Mutating an antibody against a Cohnella DUF1934 protein

The target is a DUF1934 domain-containing protein from Cohnella, possibly a single domain of it: MPEKTNVRIVFRIVREEGTQEMAASGHLHRLVAGWAVTCRMSESPEGSAESDMTLLVKDDEIRMTRKGTVSQDQAFRVGDWREGIVGTPYGEMAVEAWTHRLEAGLSPAGGRVEWEYDMRMADQDFGRCTIRLDISGGTD

The starting antibody Fv, with its heavy chain (HC) and light chain (LC) each numbered sequentially: VH: EVKLEESGGGLVQPGGSMKLSCVASRFDLRYFPVNWVRQSPEKGLEWVAQINLLVPPPATHYAESVKGRFTISRDDSKSSVYLQMNNLRAEDTGIYYCTGQTFDNWGQGTLVTVSA VL: DIVMTQAAPSVPVTPGESVSISCRSSKSLVSRKGRTQLYWFLQRPGQSPQLLIYRLSNRASGVPDRFSGSGSGTAFTLRISRVEAEDVGVYYCMQNRQARSTFGAGTKLELK

In silico complex, binder last:
């Protein structure tokens, strides 16, 4: 029986080109082997499009699924190349992520998840990205 | 066949701004990586910027020569990709092309002239 | 960034001869999947760039087999057998291993 908590989530996304921060409302769920974080977030700073995102967070692995303009299902595992899929109206594209580090400290009251990875598509490197979630507002 | 069309070029003074557009026939560019490449007599072909679709927000990359001055973007309501060029310099003069990730389809290009 | 160097700014040629154009990269262009991400382009006067060779040695659609690419992880050659008049123009190598793609300065093929 998962426990579900309303939370506020602050995303900090660091790339070579700069840092972006966004906030969203969502839920934090305790699972048998980790946590689920769900929210609805903006897809870009210039647009109005939004996506639904789910993160399954374990000690050494995150699985991200999102549904919006494109769909994505991507695993991140420290020290490993993990394949993912991006779905578009024109078909699916394979992507890969190498995760350098992953730090997760969650409790029913929230906490922080942060991971850093390199991503490739069509055998081209797209650079380093760090994503941090600060999760707060969990009551009880 | 996919046809790319660039527009928005023209004459501009140094320090000025200009916005270029790229559209494609038969494809919605929201779903494809797009590159801007420019050509000048002095430097030949020079890659300028890339936007992809894959990770919100979409990743953007810039040549060192334009970083901080140029911004590539995508219209989420249309199939257009843009290049906003600010603080233009004489060395930015050239023909600007848009092309996809595989660099196998090119438009006719749009001429940007930066001259006092 | 990966620097692409084409040392020769021009190469004169007589129609019917074969010619080679060289390119070097500052870092290996071999990807994790073992592909060499080296591309060759021709730009003829007054025309848009044309992709000739992708991933080291693969000819793009419609490109004659007298064009061939070869090389190692950092040194590359475009060979043009039996040069024709329409082959004149500027030839560029480009790395596509990183999202910040980079071109060489170009090599102009000129008729003698």

Every structure and binding outcome here is a computed prediction, not a measurement.

The first design pairs HC D28L with LC S101E, and is predicted to be a far worse binder than the start. The backbone of HC D28 hydrogen-bonds to target Y90, while LC S101 grazes target Q124. The mutant has no reliably modelled position on the target, so neither mutation can be singled out. The start remains the template.

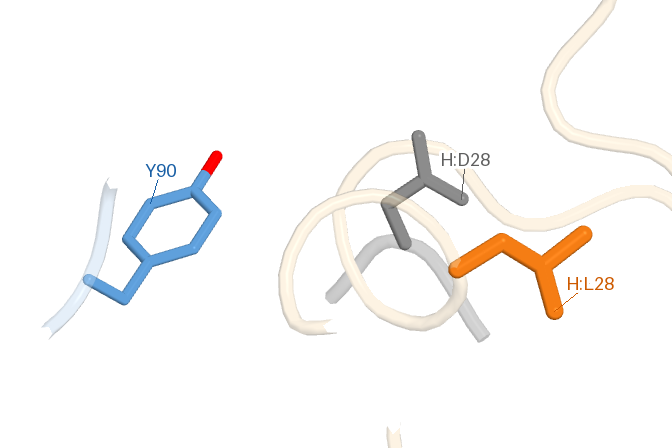
HC D28L near target Y90, with the old side chain gray, the new one orange and the target blue. Throughout, dashed lines are the polar contacts of just the one model drawn; the text goes by what most predictions agree on, which may be fewer bonds.

With HC P56F, the antibody is predicted to bind more strongly. The CDR-H2 proline rests against target E43 and R66. Phenylalanine keeps R66, reaches target F11, M22, M41, M53 and M64, and makes a backbone hydrogen bond to target Q72. Its ring probably fills a methionine-rich pocket that proline cannot reach. This becomes the template.

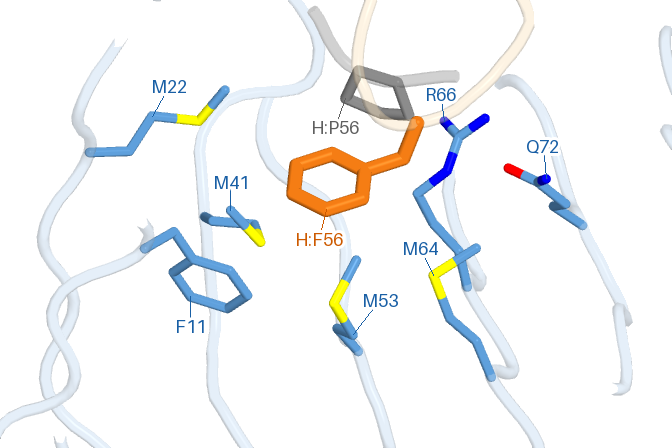
HC P56F among target F11, M22, M41, M53, M64, R66 and Q72.

With HC P57E and LC K33N, predicted binding goes down sharply. HC P57 lies against target I13, C129 and I131, its backbone bonded to target R15. Glutamate instead meets target Y117 and M119, plausibly burying a charge in oily surroundings. LC 33 also trades a salt bridge with target E83 for a hydrogen bond to target D123. Both mutations are dropped.

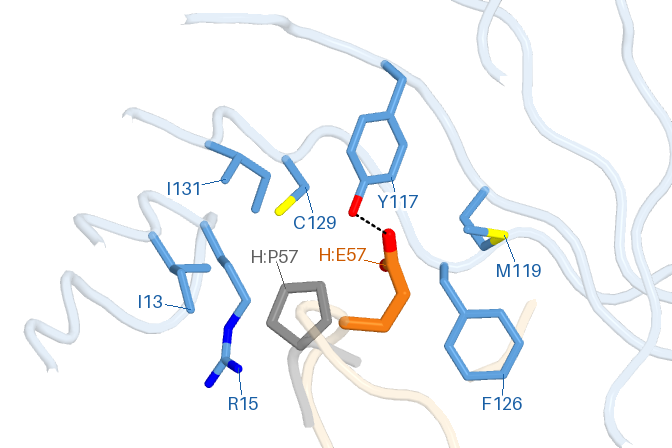
HC P57E with target I13, R15, Y117, M119, C129 and I131.

Once HC D28S and HC Y31R are introduced, the modelled interaction weakens. The serine loses the backbone hydrogen bond to target Y90. HC Y31 spreads across target T69, V70, T88, P89 and Y90, whereas arginine keeps only V70 and forms a salt bridge with target E43. That charge pair may be poor compensation for a broad aromatic contact. The template stays.

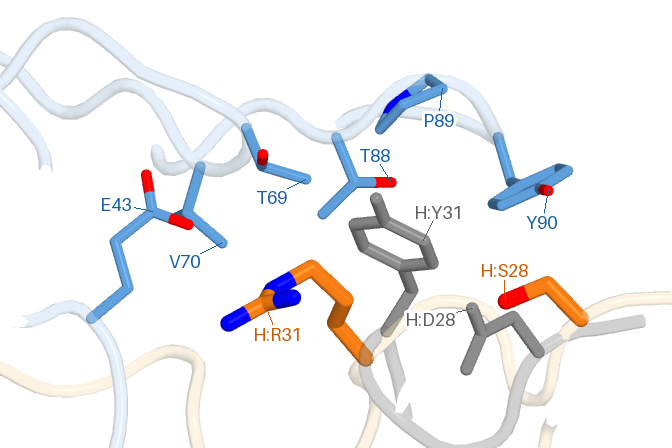
HC Y31R and D28S with target E43, T69, V70, T88, P89 and Y90.

HC L54V with LC R100K puts predicted binding above the template's. Valine keeps the backbone hydrogen bond to target R66 and the contact with target M93, but lets go of target V70 and M121. The lysine brushes target E16 and E17, where arginine had no stable partner, and HC H61 gains a hydrogen bond to the backbone of target F126. The credit cannot be divided, and both mutations join the template.

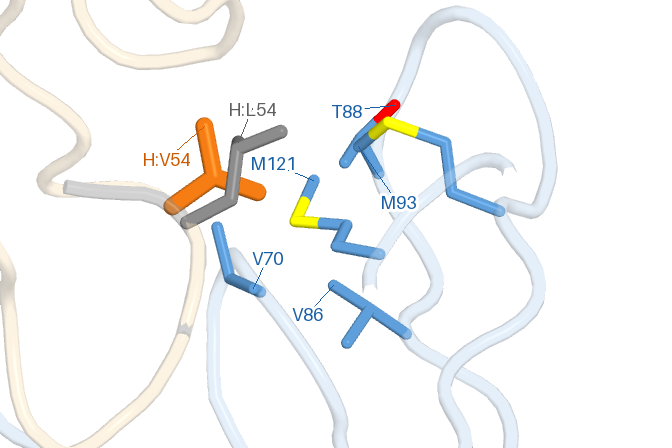
HC L54V beside target V70, M93 and M121.

Binding after HC F32N and HC F56L is predicted to be greatly reduced. HC 32 loses its contact with target Y90. Leucine at HC 56 still meets target M41, M53, M64 and R66, but loses F11, M22 and the hydrogen bond to Q72. It probably underfills the pocket, though either lost ring could matter. Neither mutation is kept.

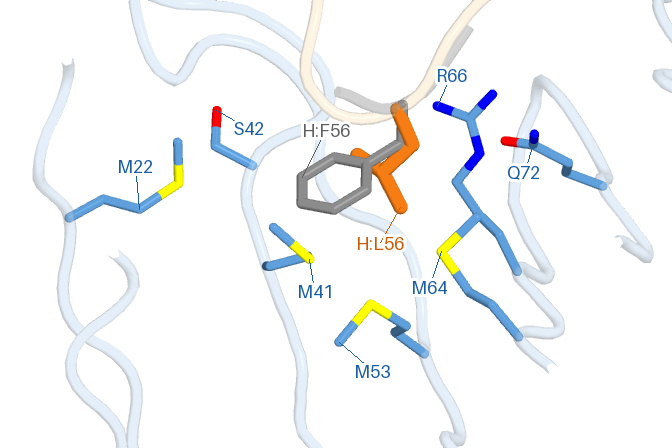
HC F56L with target M22, M41, M53, M64, R66 and Q72.

The variant with HC N52E and LC Q98R is a worse predicted binder than the template. Glutamate keeps the asparagine's contact with target F126 and adds target M121, while LC 98 retains its backbone hydrogen bond to target Q124. A charge between hydrophobic side chains may be costly, but this design does not isolate it. The template stands.

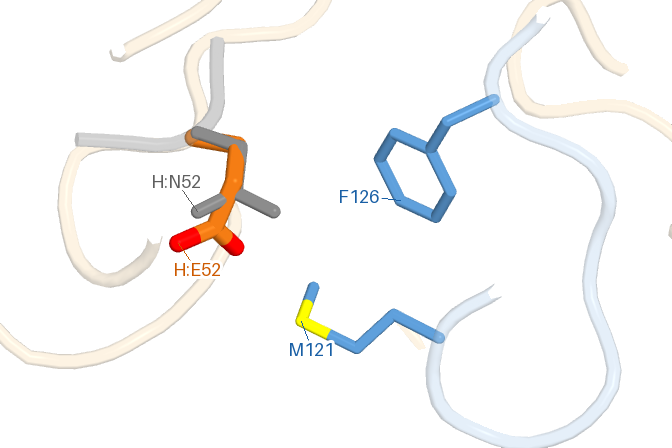
HC N52E beside target M121 and F126.

All told, HC V54Q with LC V30L is expected to bind more strongly. Glutamine keeps the backbone bond to target R66 and moves from target M93 to the more polar T69. Nearby, HC V55 settles against target Q72 and V86, and HC F56 adds target I13, suggesting a better-seated loop. LC 30 has no lasting target contact either way, though it could act indirectly. Both mutations enter the template.

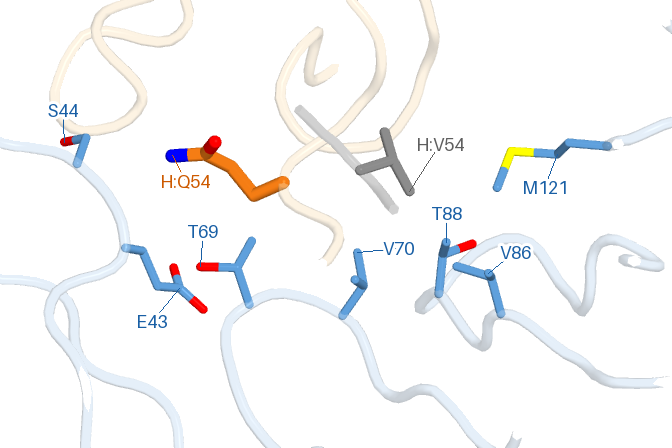
HC V54Q with target E43, T69, V70, V86 and M121.

With LC N96G, predicted binding stays about level. Asparagine hydrogen-bonds to target Q124 through both backbone and side chain, and glycine keeps only the backbone bond. The side-chain bond apparently adds little, perhaps because water serves Q124 equally well. The template keeps its asparagine.

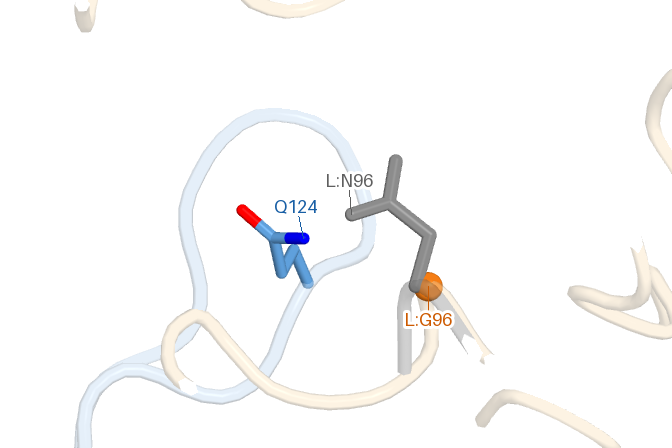
LC N96G beside target Q124.

Once HC D28W is introduced, the predicted interaction weakens. Aspartate only grazes target Y90 in this template, and tryptophan finds no steady partner. HC V55 also leaves target Q72 and V86, and HC F56 leaves target I13. So little direct contact hardly explains the loss; the aspartate may help shape CDR-H1. It stays in the template.

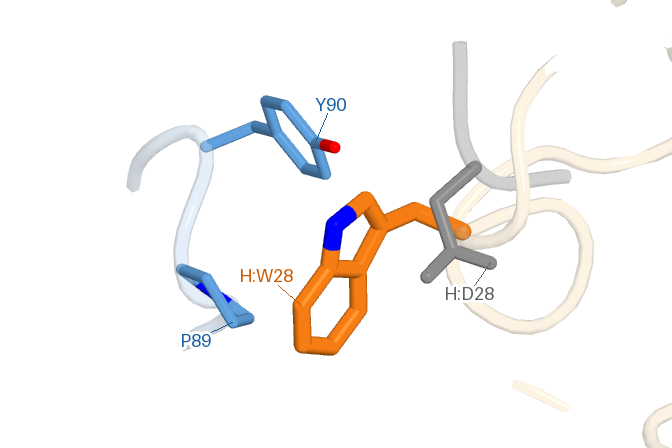
HC D28W near target P89 and Y90.

HC Q54L with LC K33R brings predicted binding down. The restored leucine swaps target T69 for V70, M93 and M121, while HC V55 and F56 lose the contacts that arrived with glutamine. Arginine at LC 33 preserves the salt bridge to target E96. Extra hydrophobic contact at HC 54 does not appear to help, although the arginine may share the blame. Both are set aside.

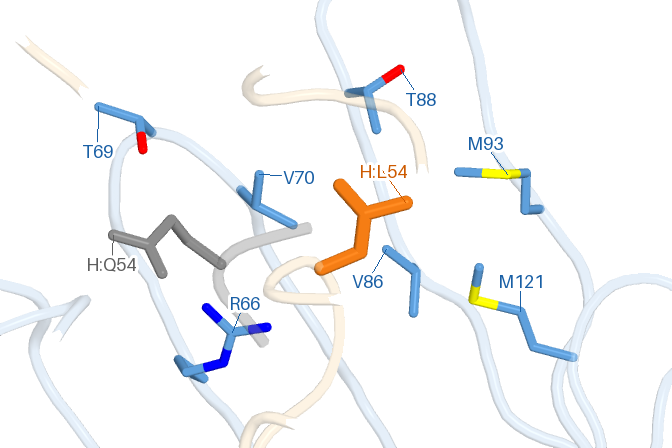
HC Q54L with target R66, T69, V70, M93 and M121.

Binding after HC L53F and HC F56V is predicted to fall steeply. The new ring at HC 53 adds target V86 and T88 to the leucine's contact with target M93. Valine at HC 56 keeps the backbone bond to target Q72 but loses all the pocket packing. As with leucine there, a smaller side chain likely leaves the pocket wanting. The template is unchanged.

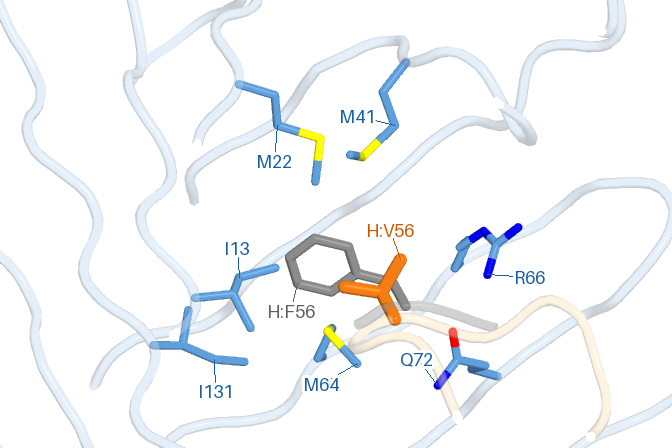
HC F56V with target I13, M22, M41, M64, R66 and Q72.

The variant with HC Q54H and HC V55L is predicted to be about as good a binder as the template. Histidine reproduces glutamine's contacts with target R66 and T69, and leucine adds target M121 to valine's Q72 and V86. Conserving polarity at one position and hydrophobicity at the other seems tolerated, but neither mutation is carried forward.

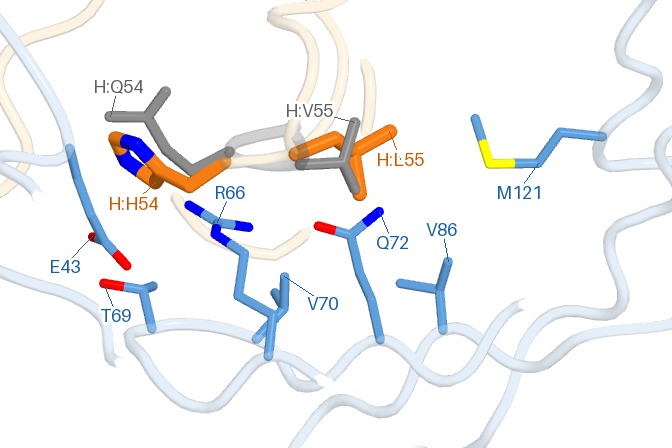
HC V55L and Q54H with target R66, T69, Q72, V86 and M121.

With HC R30P and LC R35S, the antibody is expected to bind far more weakly. Proline loses the arginine's contact with target T69, while LC 35 only skims target D123 before and after. These small changes do not account for the drop. Proline may distort CDR-H1, or the acidic target may miss the positive charges. Both arginines stay.

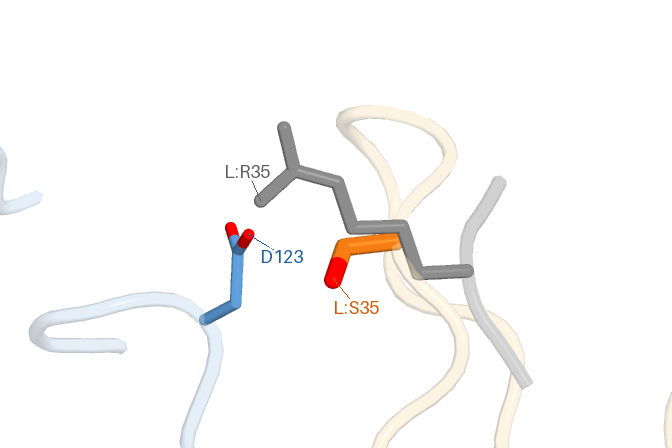
LC R35S near target D123.

With HC N52G alone, predicted binding goes down. Asparagine leans on target F126, and glycine has no side chain to replace it. Glycine may also loosen CDR-H2. Since the glutamate variant kept that contact and still fared worse, a compact, neutral side chain seems to fit best. The asparagine is retained.

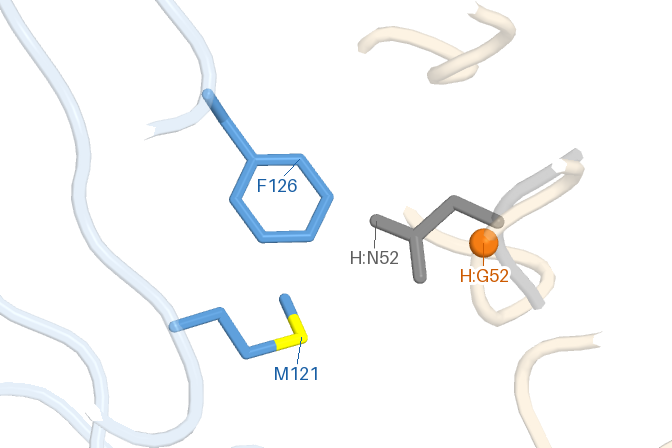
HC N52G near target M121 and F126.

Once LC R32F and LC A99I are introduced, the modelled interaction weakens greatly. Phenylalanine still lies against target W81 and R120 but cannot form the arginine's salt bridge with target E96. Isoleucine keeps alanine's backbone pairing with target D125 and its contact with target F126. The lost salt bridge is a plausible cause, though crowding at LC 99 is possible. Neither is adopted.

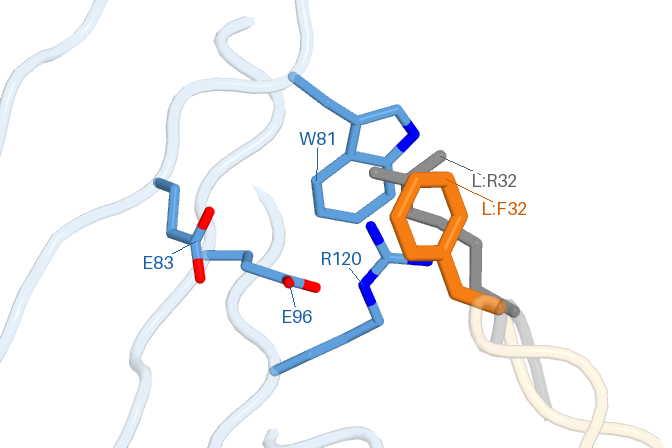
LC R32F with target W81, E83, E96 and R120.

HC D28G with HC L53F leaves predicted binding far below the template's. Glycine loses the faint contact with target Y90, and HC F32 loses Y90 too. The phenylalanine at HC 53 sits against target P45 rather than M93. Both mutations alter positions changed in earlier weaker designs, so either could be responsible. The template holds.

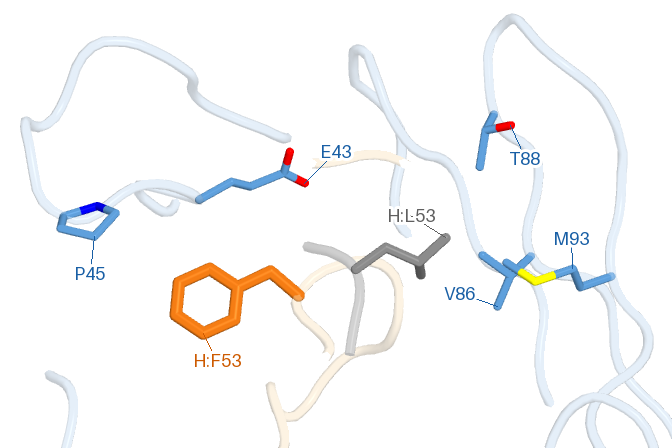
HC L53F with target E43, P45, V86, T88 and M93.

The best design carries HC L54Q, HC P56F, LC V30L and LC R100K, and is predicted to bind far better than the start: VH: EVKLEESGGGLVQPGGSMKLSCVASRFDLRYFPVNWVRQSPEKGLEWVAQINLQVFPPATHYAESVKGRFTISRDDSKSSVYLQMNNLRAEDTGIYYCTGQTFDNWGQGTLVTVSA VL: DIVMTQAAPSVPVTPGESVSISCRSSKSLLSRKGRTQLYWFLQRPGQSPQLLIYRLSNRASGVPDRFSGSGSGTAFTLRISRVEAEDVGVYYCMQNRQAKSTFGAGTKLELK

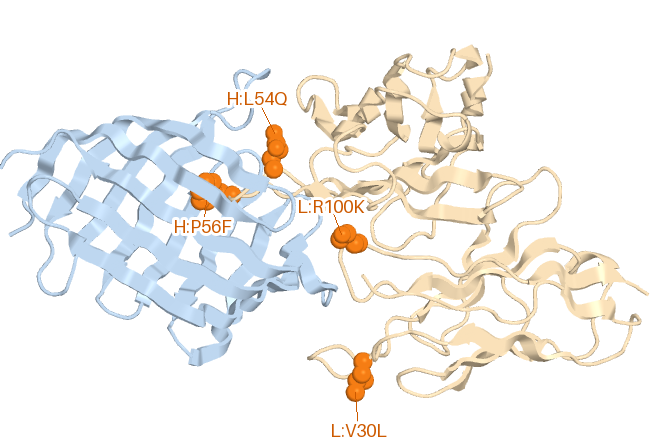
The final complex, with the target pale blue, the antibody pale orange and the mutated side chains as orange spheres.

Above all, the predictions favor an aromatic ring at HC 56, filling the target's pocket of F11, I13, M22, M41, M53 and M64. This is the only gain traced to a single mutation. Around it, they favor proline at HC 57 against target I13 and I131, a polar glutamine or histidine at HC 54 near target T69, valine or leucine at HC 55, leucine at HC 53, and asparagine at HC 52 against target F126. In CDR-H1, they favor aromatics at HC 31 and 32 against target Y90, with HC D28 and R30 left alone.

On the light chain, the favored designs keep positive charges at LC 32 and 33 for target E96, lysine at LC 100 near target E16, and the backbone hydrogen bonds from LC 96 to 99 to target Q124 and D125. The side chain of LC N96 looks dispensable.

The predictions argue against shrinking HC 56, placing acids at HC 52 or 57, enlarging HC 53 and removing the charge at LC 32, though each of these warnings rests on paired mutations.